Tuning a nanobody against a HigA antitoxin

The target is a HigA family addiction module antitoxin from Xanthomonadaceae: MKRLPSAQESSSNMPTLSDHPGKRLAKLLAERNITPYRCATDMRVSKPRIYELAKCQGSVTPALALRLGLYFGDGAEEWMSAQTRYDLAIHAIELHAELKNIRPLKLSDAPNSNQGQTP

The starting binder is a nanobody of 119 residues: EVQLLESGGGEVQPGGSLRLSCAASGFTIPALYSSWYRQAPGKQREWVSVINRAGTTFYAESVKGRFTISRDNAKNTLYLQMSSLRAEDTAVYYCAKLVRSGTSNNEYWGQGTLVTVKP

In silico complex, binder last:
């Protein structure tokens, strides 16, 4: 019995889990001792939007990412990256069976794919 | 209102077994996936197991072979059967469910149930 029976799903097909970006918001609010009410007010965003996001409801849009990135000083791209990682993780879990049927493109399968050959 | 309520935690001797339940209410559409997490004192919350809508299951390496995730859709209940319990399994166990609403992915969490494996 090998510890690396690489054919098992657990090692090669295990999805990478990622936190909902709302968890990042909740952590920042707690660390900075800022209420969701104050956060929403300061960013001029509806209070329900911020309360819900802090409970991991909803998504970070580019517009919200710009406001959050300015407000917390970590930049909009950090928030969009957190949202993107989350979206990829959840879809990888949902589409697991379908994705297993897709094989990477092999250079040897395509004519003239050997770009390193010299005459 | 969407609610998740864990139960079945308690004290158990090493090598023992427990079955955790997570009763769901207020959901109007099926979850894309359901999961168990755990958090030991002083540690970060860690992923334990996931079951997606199609019934495919995933496990963290540390629990593989000892824990089994399952569900009863008729009762809206998620289960975690834990066996061969060890001291390092002592933690608060949380269930979580991901539901898609429009273009948003909404993550719901329970309050947790404590599992203590006595030395």
């Amino acid at each position: 019995m090998k510890r690396l029976p690489s054919a098992q799903e657990s090692s090669s097909n295990m999805p990478t889990l990622s936190d909902h970006p709302g968890k990042r918001l909740a952590k920042l609010l707690a660390e900075r001792n800022i209420t969701p009410y104050r956060c929403a007010t300061d960013m001029r965003v509806s209070k329900p939007r911020i309360y819900e996001l802090a409970k991991c409801q909803g998504s970070v849009t580019p517009a919200l990412a710009l406001r959050l990135g300015l407000y917390f000083g970590d930049g909009a791209e950090e928030w969009m990256s957190a949202q993107t990682r989350y979206d990829l993780a959840i879809h990888a879990i949902e589409l697991h069976a379908e994705l297993k049927n897709i094989r990477p493109l092999k250079l040897s399968d395509a004519p003239n794919s050997n770009q390193g050959q010299t005459p | 209102e969407v609610q998740l309520l864990e139960s079945g935690g308690g004290e158990v001797q090493p090598g023992g077994s427990l079955r955790l339940s997570c009763a769901a209410s207020g959901f109007t559409i099926p979850a894309l996936y359901s999961s168990w997490y755990r958090q030991a004192p002083g540690k970060q919350r860690e992923w334990v197991s996931v079951i997606n809508r199609a019934g495919t299951t995933f496990y963290a390496e540390s629990v593989k072979g000892r824990f089994t995730i399952s569900r009863d859709n008729a009762k809206n209940t998620l289960y975690l059967q834990m066996s061969s319990l060890r001291a390092e399994d002592t933690a608060v166990y949380y269930c979580a469910k991901l539901v898609r609403s429009g273009t948003s992915n909404n993550e719901y969490w329970g309050q947790g149930t404590l599992v203590t494996v006595k030395p």

One side of the site is a helical stretch of the target carrying Tyr86, Asp87, Ile90, His91, Ile93, Glu94 and His96, where nonpolar side chains sit among polar and charged ones. All three of the nanobody's binding loops, CDR1 to CDR3, reach this stretch. CDR3 also runs along the target's Cys56 to Ser59 loop, and target Met14, Leu17, His20 and Lys23 extend the site. Residues are numbered sequentially along each chain, so standard antibody numbering does not apply.

Every structure and every effect on binding described here comes from a model's assessment of the interface, with nothing measured. Each mutant is made from, and compared with, the working design, meaning the best sequence up to that point.

1. Asn105Leu, in CDR3, is predicted to weaken binding. The asparagine rests against target Ile90 and hydrogen bonds through its backbone to target His20. Leucine keeps both contacts and adds one with target Tyr86, so the contacts alone do not explain the loss. A polar side chain may simply suit this spot better. Asn105 stays.

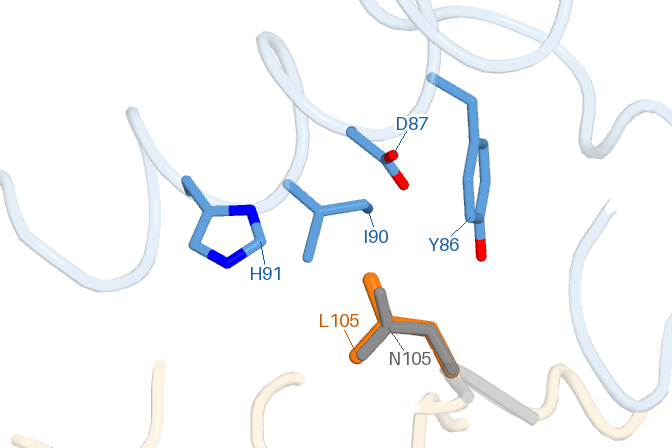
Asn105Leu, with the old side chain in gray, the new one in orange, and target Tyr86, Asp87, Ile90 and His91 in blue. Dashes in these pictures mark polar contacts in a single prediction; the discussion ignores those that don't recur across predictions.

2. Asn106Ser, in CDR3, leaves predicted affinity about the same. Serine, also small and polar, preserves the packing against target Gln57 and the hydrogen bond to the backbone of target Gly58. Binder Glu107 and Tyr108 lose their hydrogen bonds to Gln57 at no evident net cost. The working design keeps Asn106.

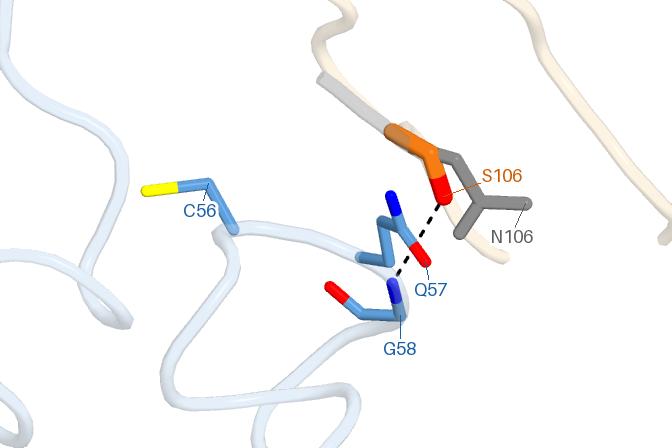
Asn106Ser beside target Cys56, Gln57 and Gly58.

3. Asn52Tyr, in CDR2, brings a large predicted loss. Asparagine hydrogen bonds to the backbone of target Ile93. The mutant cannot be placed reliably on the target, so its contacts are unknown, but a bulky ring plausibly fits poorly where a short amide reaches the main chain. The mutation is dropped.

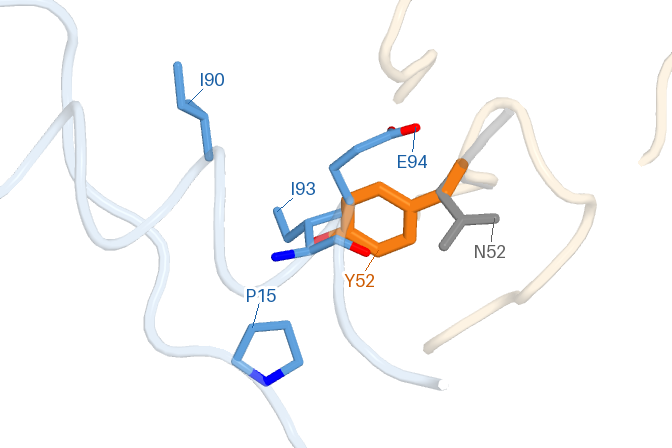
Asn52Tyr laid onto the earlier design's pose, near target Pro15, Ile90, Ile93 and Glu94.

4. Leu32Ile, in CDR1, is computed to be favorable. Both isomers lie against target Glu94, and the new contacts appear in CDR3: binder Ser104 hydrogen bonds to target Ser59, and binder Glu107 meets target Cys56. Moving the side chain's branch point may subtly change how the nanobody sits. Ile32 enters the working design.

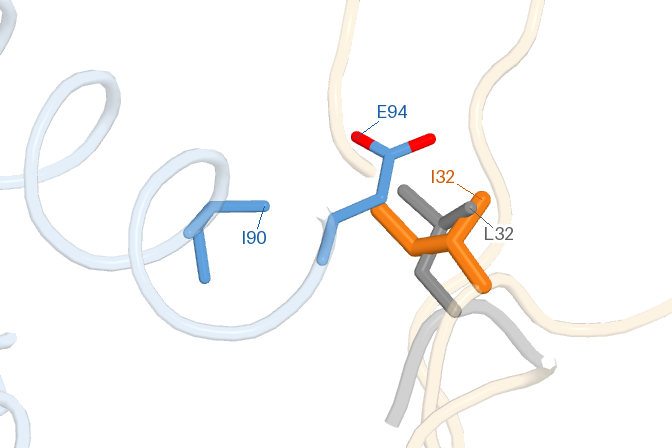
Leu32Ile with target Ile90 and Glu94.

5. With Arg100Gly, in CDR3, predicted affinity falls sharply. In the working design, arginine leans on target His91, hydrogen bonds to it and forms a salt bridge with target Glu94. The mutant yields no dependable pose. Glycine has no side chain to supply these interactions and may also loosen the loop, so either effect could be responsible. Arg100 is retained.

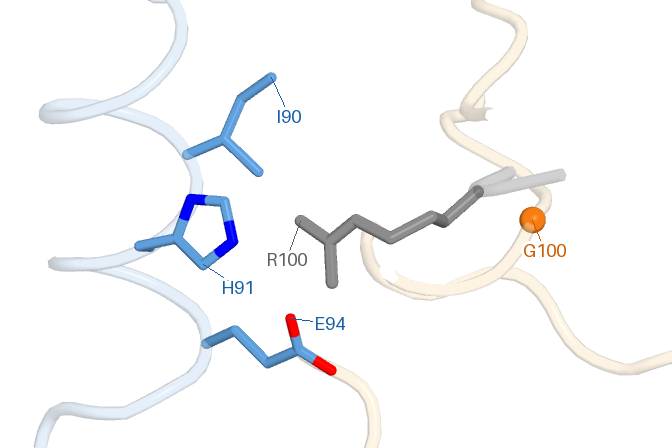
Arg100Gly near target Ile90, His91 and Glu94.

6. Glu107Asn, in CDR3, is computed to be unfavorable. Glutamate contacts target His20, Cys56 and Tyr86, hydrogen bonds to Tyr86, and uses its backbone to bond with target Gln57 and the Cys56 backbone. Asparagine keeps only the Gln57 bond. Binder Asn105 trades its bond to His20 for one to Tyr86, and binder Tyr108 loses its bond to Gln57. The shorter residue seems to unsettle the pairing between the two loops, and it is not kept.

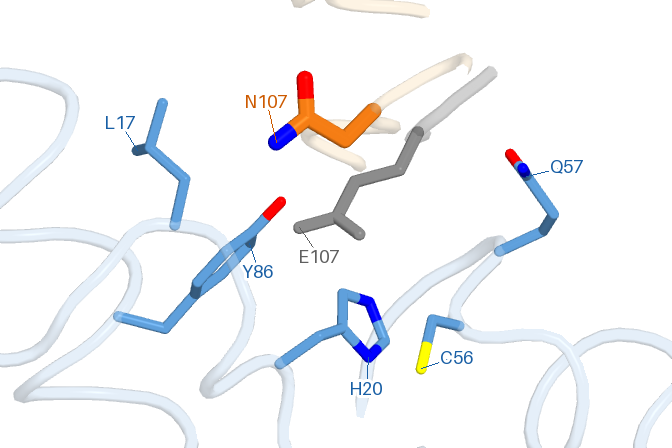
Glu107Asn among target Leu17, His20, Cys56, Gln57 and Tyr86.

7. Ser104Leu, in CDR3, is predicted to weaken binding greatly. Leucine still touches target Gly58, but serine's hydrogen bond to target Ser59 is gone, as is the packing of binder Glu107 against target Cys56. A small polar residue appears to suit this loop much better than a larger nonpolar one. Ser104 remains.

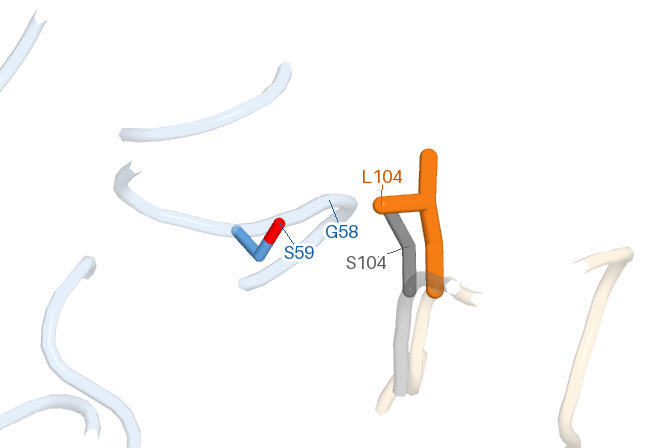
Ser104Leu next to target Gly58 and Ser59.

8. Tyr33Leu, in CDR1, gives a predicted gain. Leucine covers target Ile90 and Ile93 as tyrosine does. Binder Val50 and Phe58 also gain contact with Ile93 relative to the working design, and Phe58 reaches target Met14. The more compact hydrophobic side chain probably lets neighboring residues settle closer. Leu33 is carried forward with Ile32.

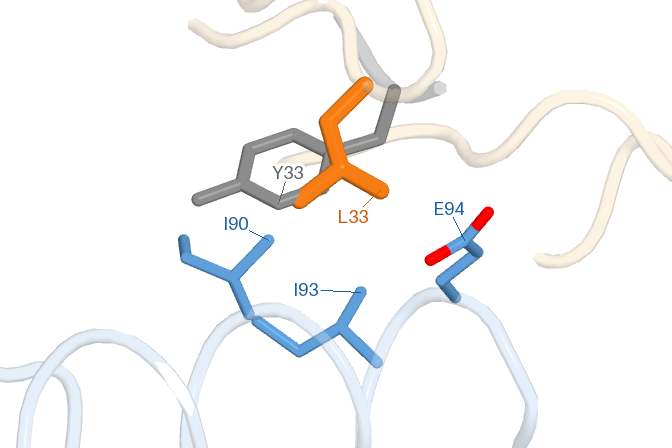
Tyr33Leu facing target Ile90, Ile93 and Glu94.

9. Leu33Arg, at the same position, is computed to be strongly unfavorable. Arginine holds on to target Ile93 but loses target Ile90. Packing also disappears between binder Ile32 and target Glu94, binder Phe58 and target Ile93, and binder Arg100 and target His91. The likely problem is a long, charged side chain on a nonpolar patch. Leu33 stays.

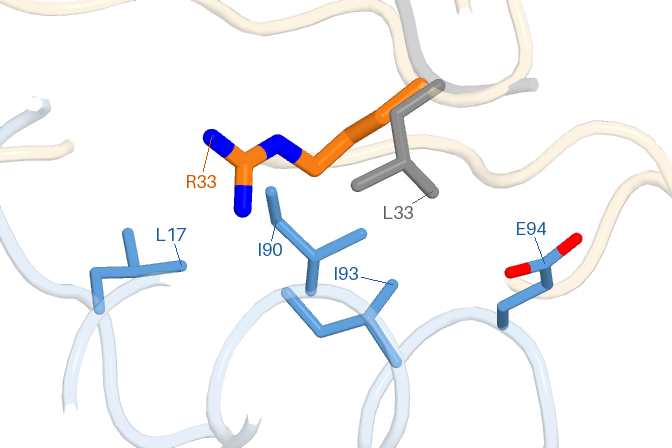
Leu33Arg with target Leu17, Ile90, Ile93 and Glu94.

10. Asn52Arg, in CDR2, lowers predicted affinity. Where asparagine bonds only to the backbone of target Ile93, arginine bonds to the backbones of both Ile93 and Glu94 and lies against both residues. However, binder Ile32 loses touch with Glu94. The added contacts may not repay the cost of accommodating a large, flexible side chain, and Asn52 is kept.

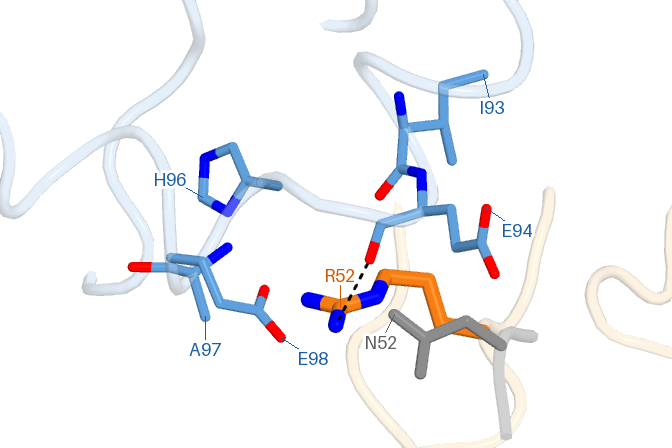
Asn52Arg alongside target Ile93, Glu94, His96, Ala97 and Glu98.

11. Phe58Met, in CDR2, is computed to be roughly neutral. Methionine meets the same target residues as phenylalanine: Met14, Ile93 and His96. This suggests that the position needs nonpolar bulk more than an aromatic ring. With nothing gained, the working design retains Phe58.

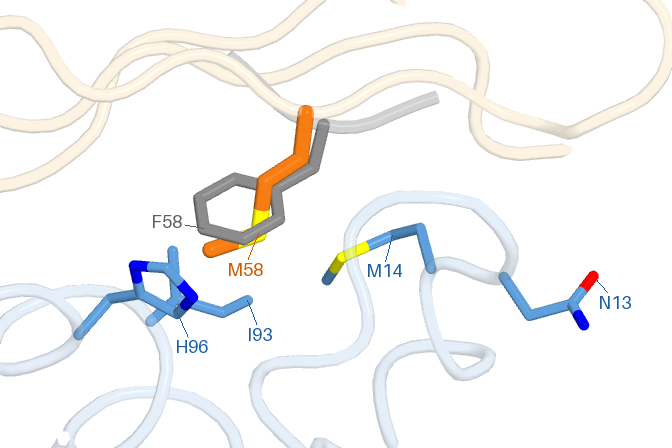
Phe58Met near target Asn13, Met14, Ile93 and His96.

12. Leu98Val, in CDR3, is predicted to strengthen binding. The shorter valine still reaches target Ile90, and binder Asn105 gains contact there too. Binder Glu107 gives up its packing on target Cys56 but forms a salt bridge with target Lys23, which binder Trp109 now touches. Less bulk may allow CDR3 to seat more comfortably. Val98 joins the working design.

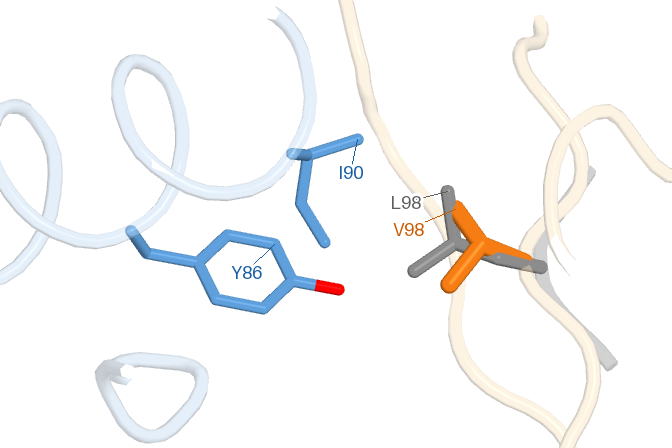
Leu98Val beside target Tyr86 and Ile90.

13. Val50Ile, in CDR2, makes little difference to predicted binding. Isoleucine keeps valine's contact with target Ile93 and extends to target Leu17. Meanwhile binder Leu33 parts from target Glu94, and binder Glu107 and Trp109 both lose target Lys23. The gain and the losses may offset each other. Val50 remains.

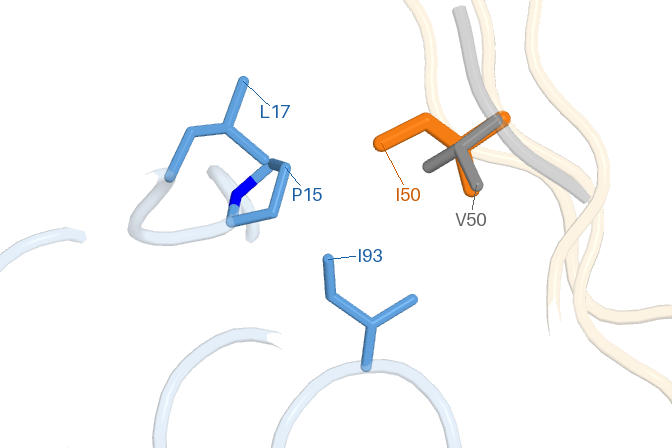
Val50Ile with target Pro15, Leu17 and Ile93.

14. With Tyr59Gly, in CDR2, predicted affinity holds about level. Tyrosine only grazes target Ser12, and glycine makes similarly faint contact with target Ser10 and Ser11. The salt bridge from binder Glu107 to target Lys23 disappears without a clear penalty, which suggests it is dispensable. The mutation is not adopted.

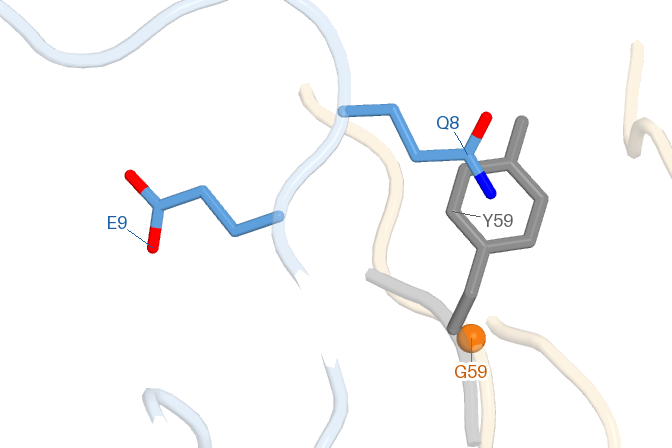
Tyr59Gly with target Gln8 and Glu9.

15. Tyr59His produces neither a clear predicted gain nor a loss. Histidine makes no consistent contact with the target, and tyrosine's light brush with target Ser12 seems too slight to be missed. The working design is unchanged.

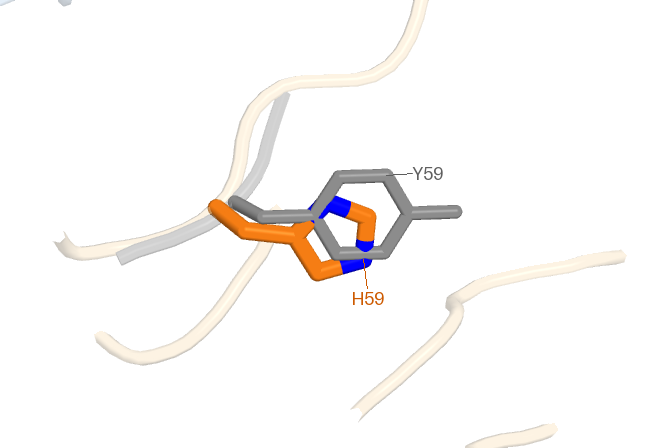
Tyr59His, with no target residue close enough to be drawn.

16. Glu107Ile, in CDR3, is computed to be about neutral. Isoleucine gives up glutamate's salt bridge to target Lys23 and its contacts with target Tyr86, lying against target His20 and Cys56 instead. Nearby contacts rearrange, with binder Asn105 switching its backbone bond from His20 to Tyr86. Isoleucine keeps the backbone bond to target Gln57 and, unlike asparagine, the one to Cys56, which may be why it is tolerated. Glu107 stays.

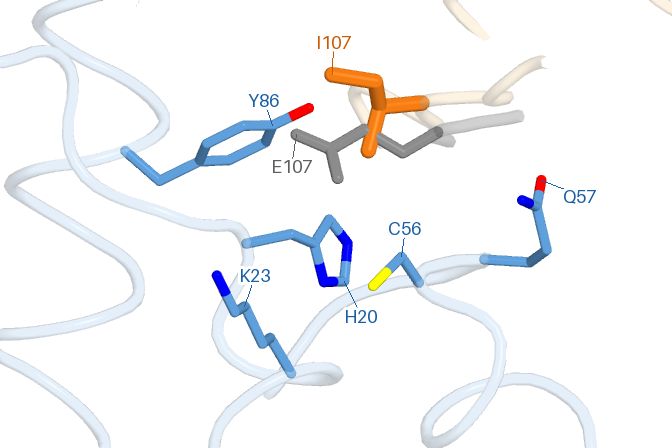
Glu107Ile among target His20, Lys23, Cys56, Gln57 and Tyr86.

17. Tyr59Val, in CDR2, leaves predicted binding essentially unchanged. The marginal contact with target Ser12 goes, and valine finds no lasting partner. Since glycine, histidine and valine all fare alike, this side chain probably contributes little to the interface. Tyr59 is left in place.

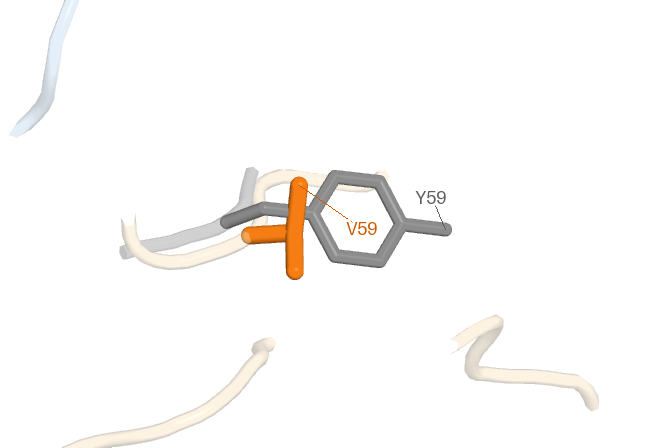
Tyr59Val, with no target residue near enough to appear.

18. Glu107Gln, in CDR3, has no clear effect on predicted affinity. Glutamine loses the salt bridge to target Lys23 and the contacts with target Tyr86, but touches target His20 and preserves the backbone bonds to target Cys56 and Gln57. As with isoleucine, binder Asn106 gains a hydrogen bond to Gln57 while binder Arg100 stops packing against target His91. Backbone pairing appears to matter more here than charge, although asparagine was tried in an earlier working design. Glu107 is retained.

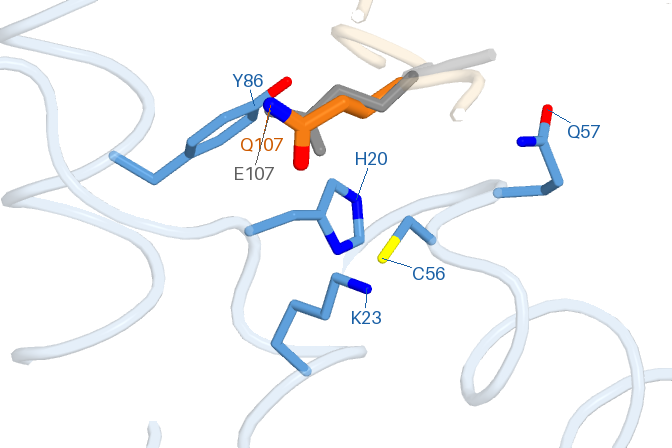
Glu107Gln with target His20, Lys23, Cys56, Gln57 and Tyr86.

The best design overall is Leu32Ile/Tyr33Leu/Leu98Val. It shows a large predicted gain over the start, and its interface is modelled with confidence.

Its sequence is: EVQLLESGGGEVQPGGSLRLSCAASGFTIPAILSSWYRQAPGKQREWVSVINRAGTTFYAESVKGRFTISRDNAKNTLYLQMSSLRAEDTAVYYCAKVVRSGTSNNEYWGQGTLVTVKP

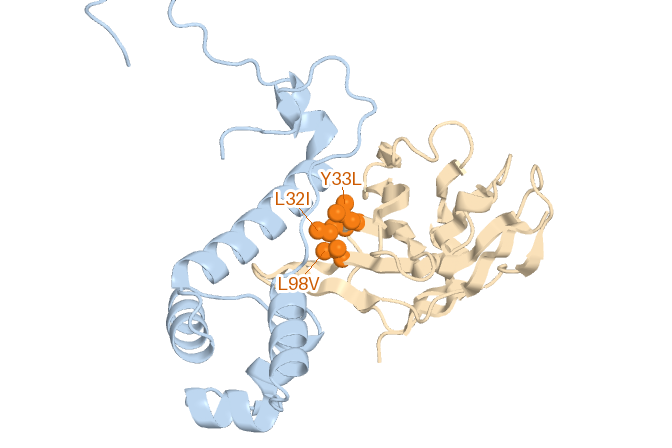
The final complex, with the target in pale blue, the binder in pale orange, and the Leu32Ile/Tyr33Leu/Leu98Val side chains as orange spheres.

Against the target's Ile90, Ile93 and Glu94, the predictions favor compact, branched, nonpolar side chains: isoleucine at binder position 32, leucine at 33 and valine at 98. Fit appears to count for more than size, since the larger tyrosine at 33 and leucine at 98 do less well. Around this patch they favor specific polar partners, with binder Asn52 bonding to the backbone of target Ile93, binder Arg100 engaging target His91 and Glu94, and binder Asn105 bonding to target His20 and Asp87 in the final model.

Along the target's Cys56 to Ser59 loop, the predictions favor a small hydrogen-bonding serine at binder position 104 and a residue at 107 that preserves backbone pairing with target Cys56, as glutamate, glutamine and isoleucine all do. The binder has more freedom elsewhere, accepting valine or isoleucine at 50, phenylalanine or methionine at 58, asparagine or serine at 106, and every residue tried at 59. The changes to avoid, by these predictions, are bulky residues at 52, arginine at 33, glycine at 100, leucine at 104 or 105, and asparagine at 107.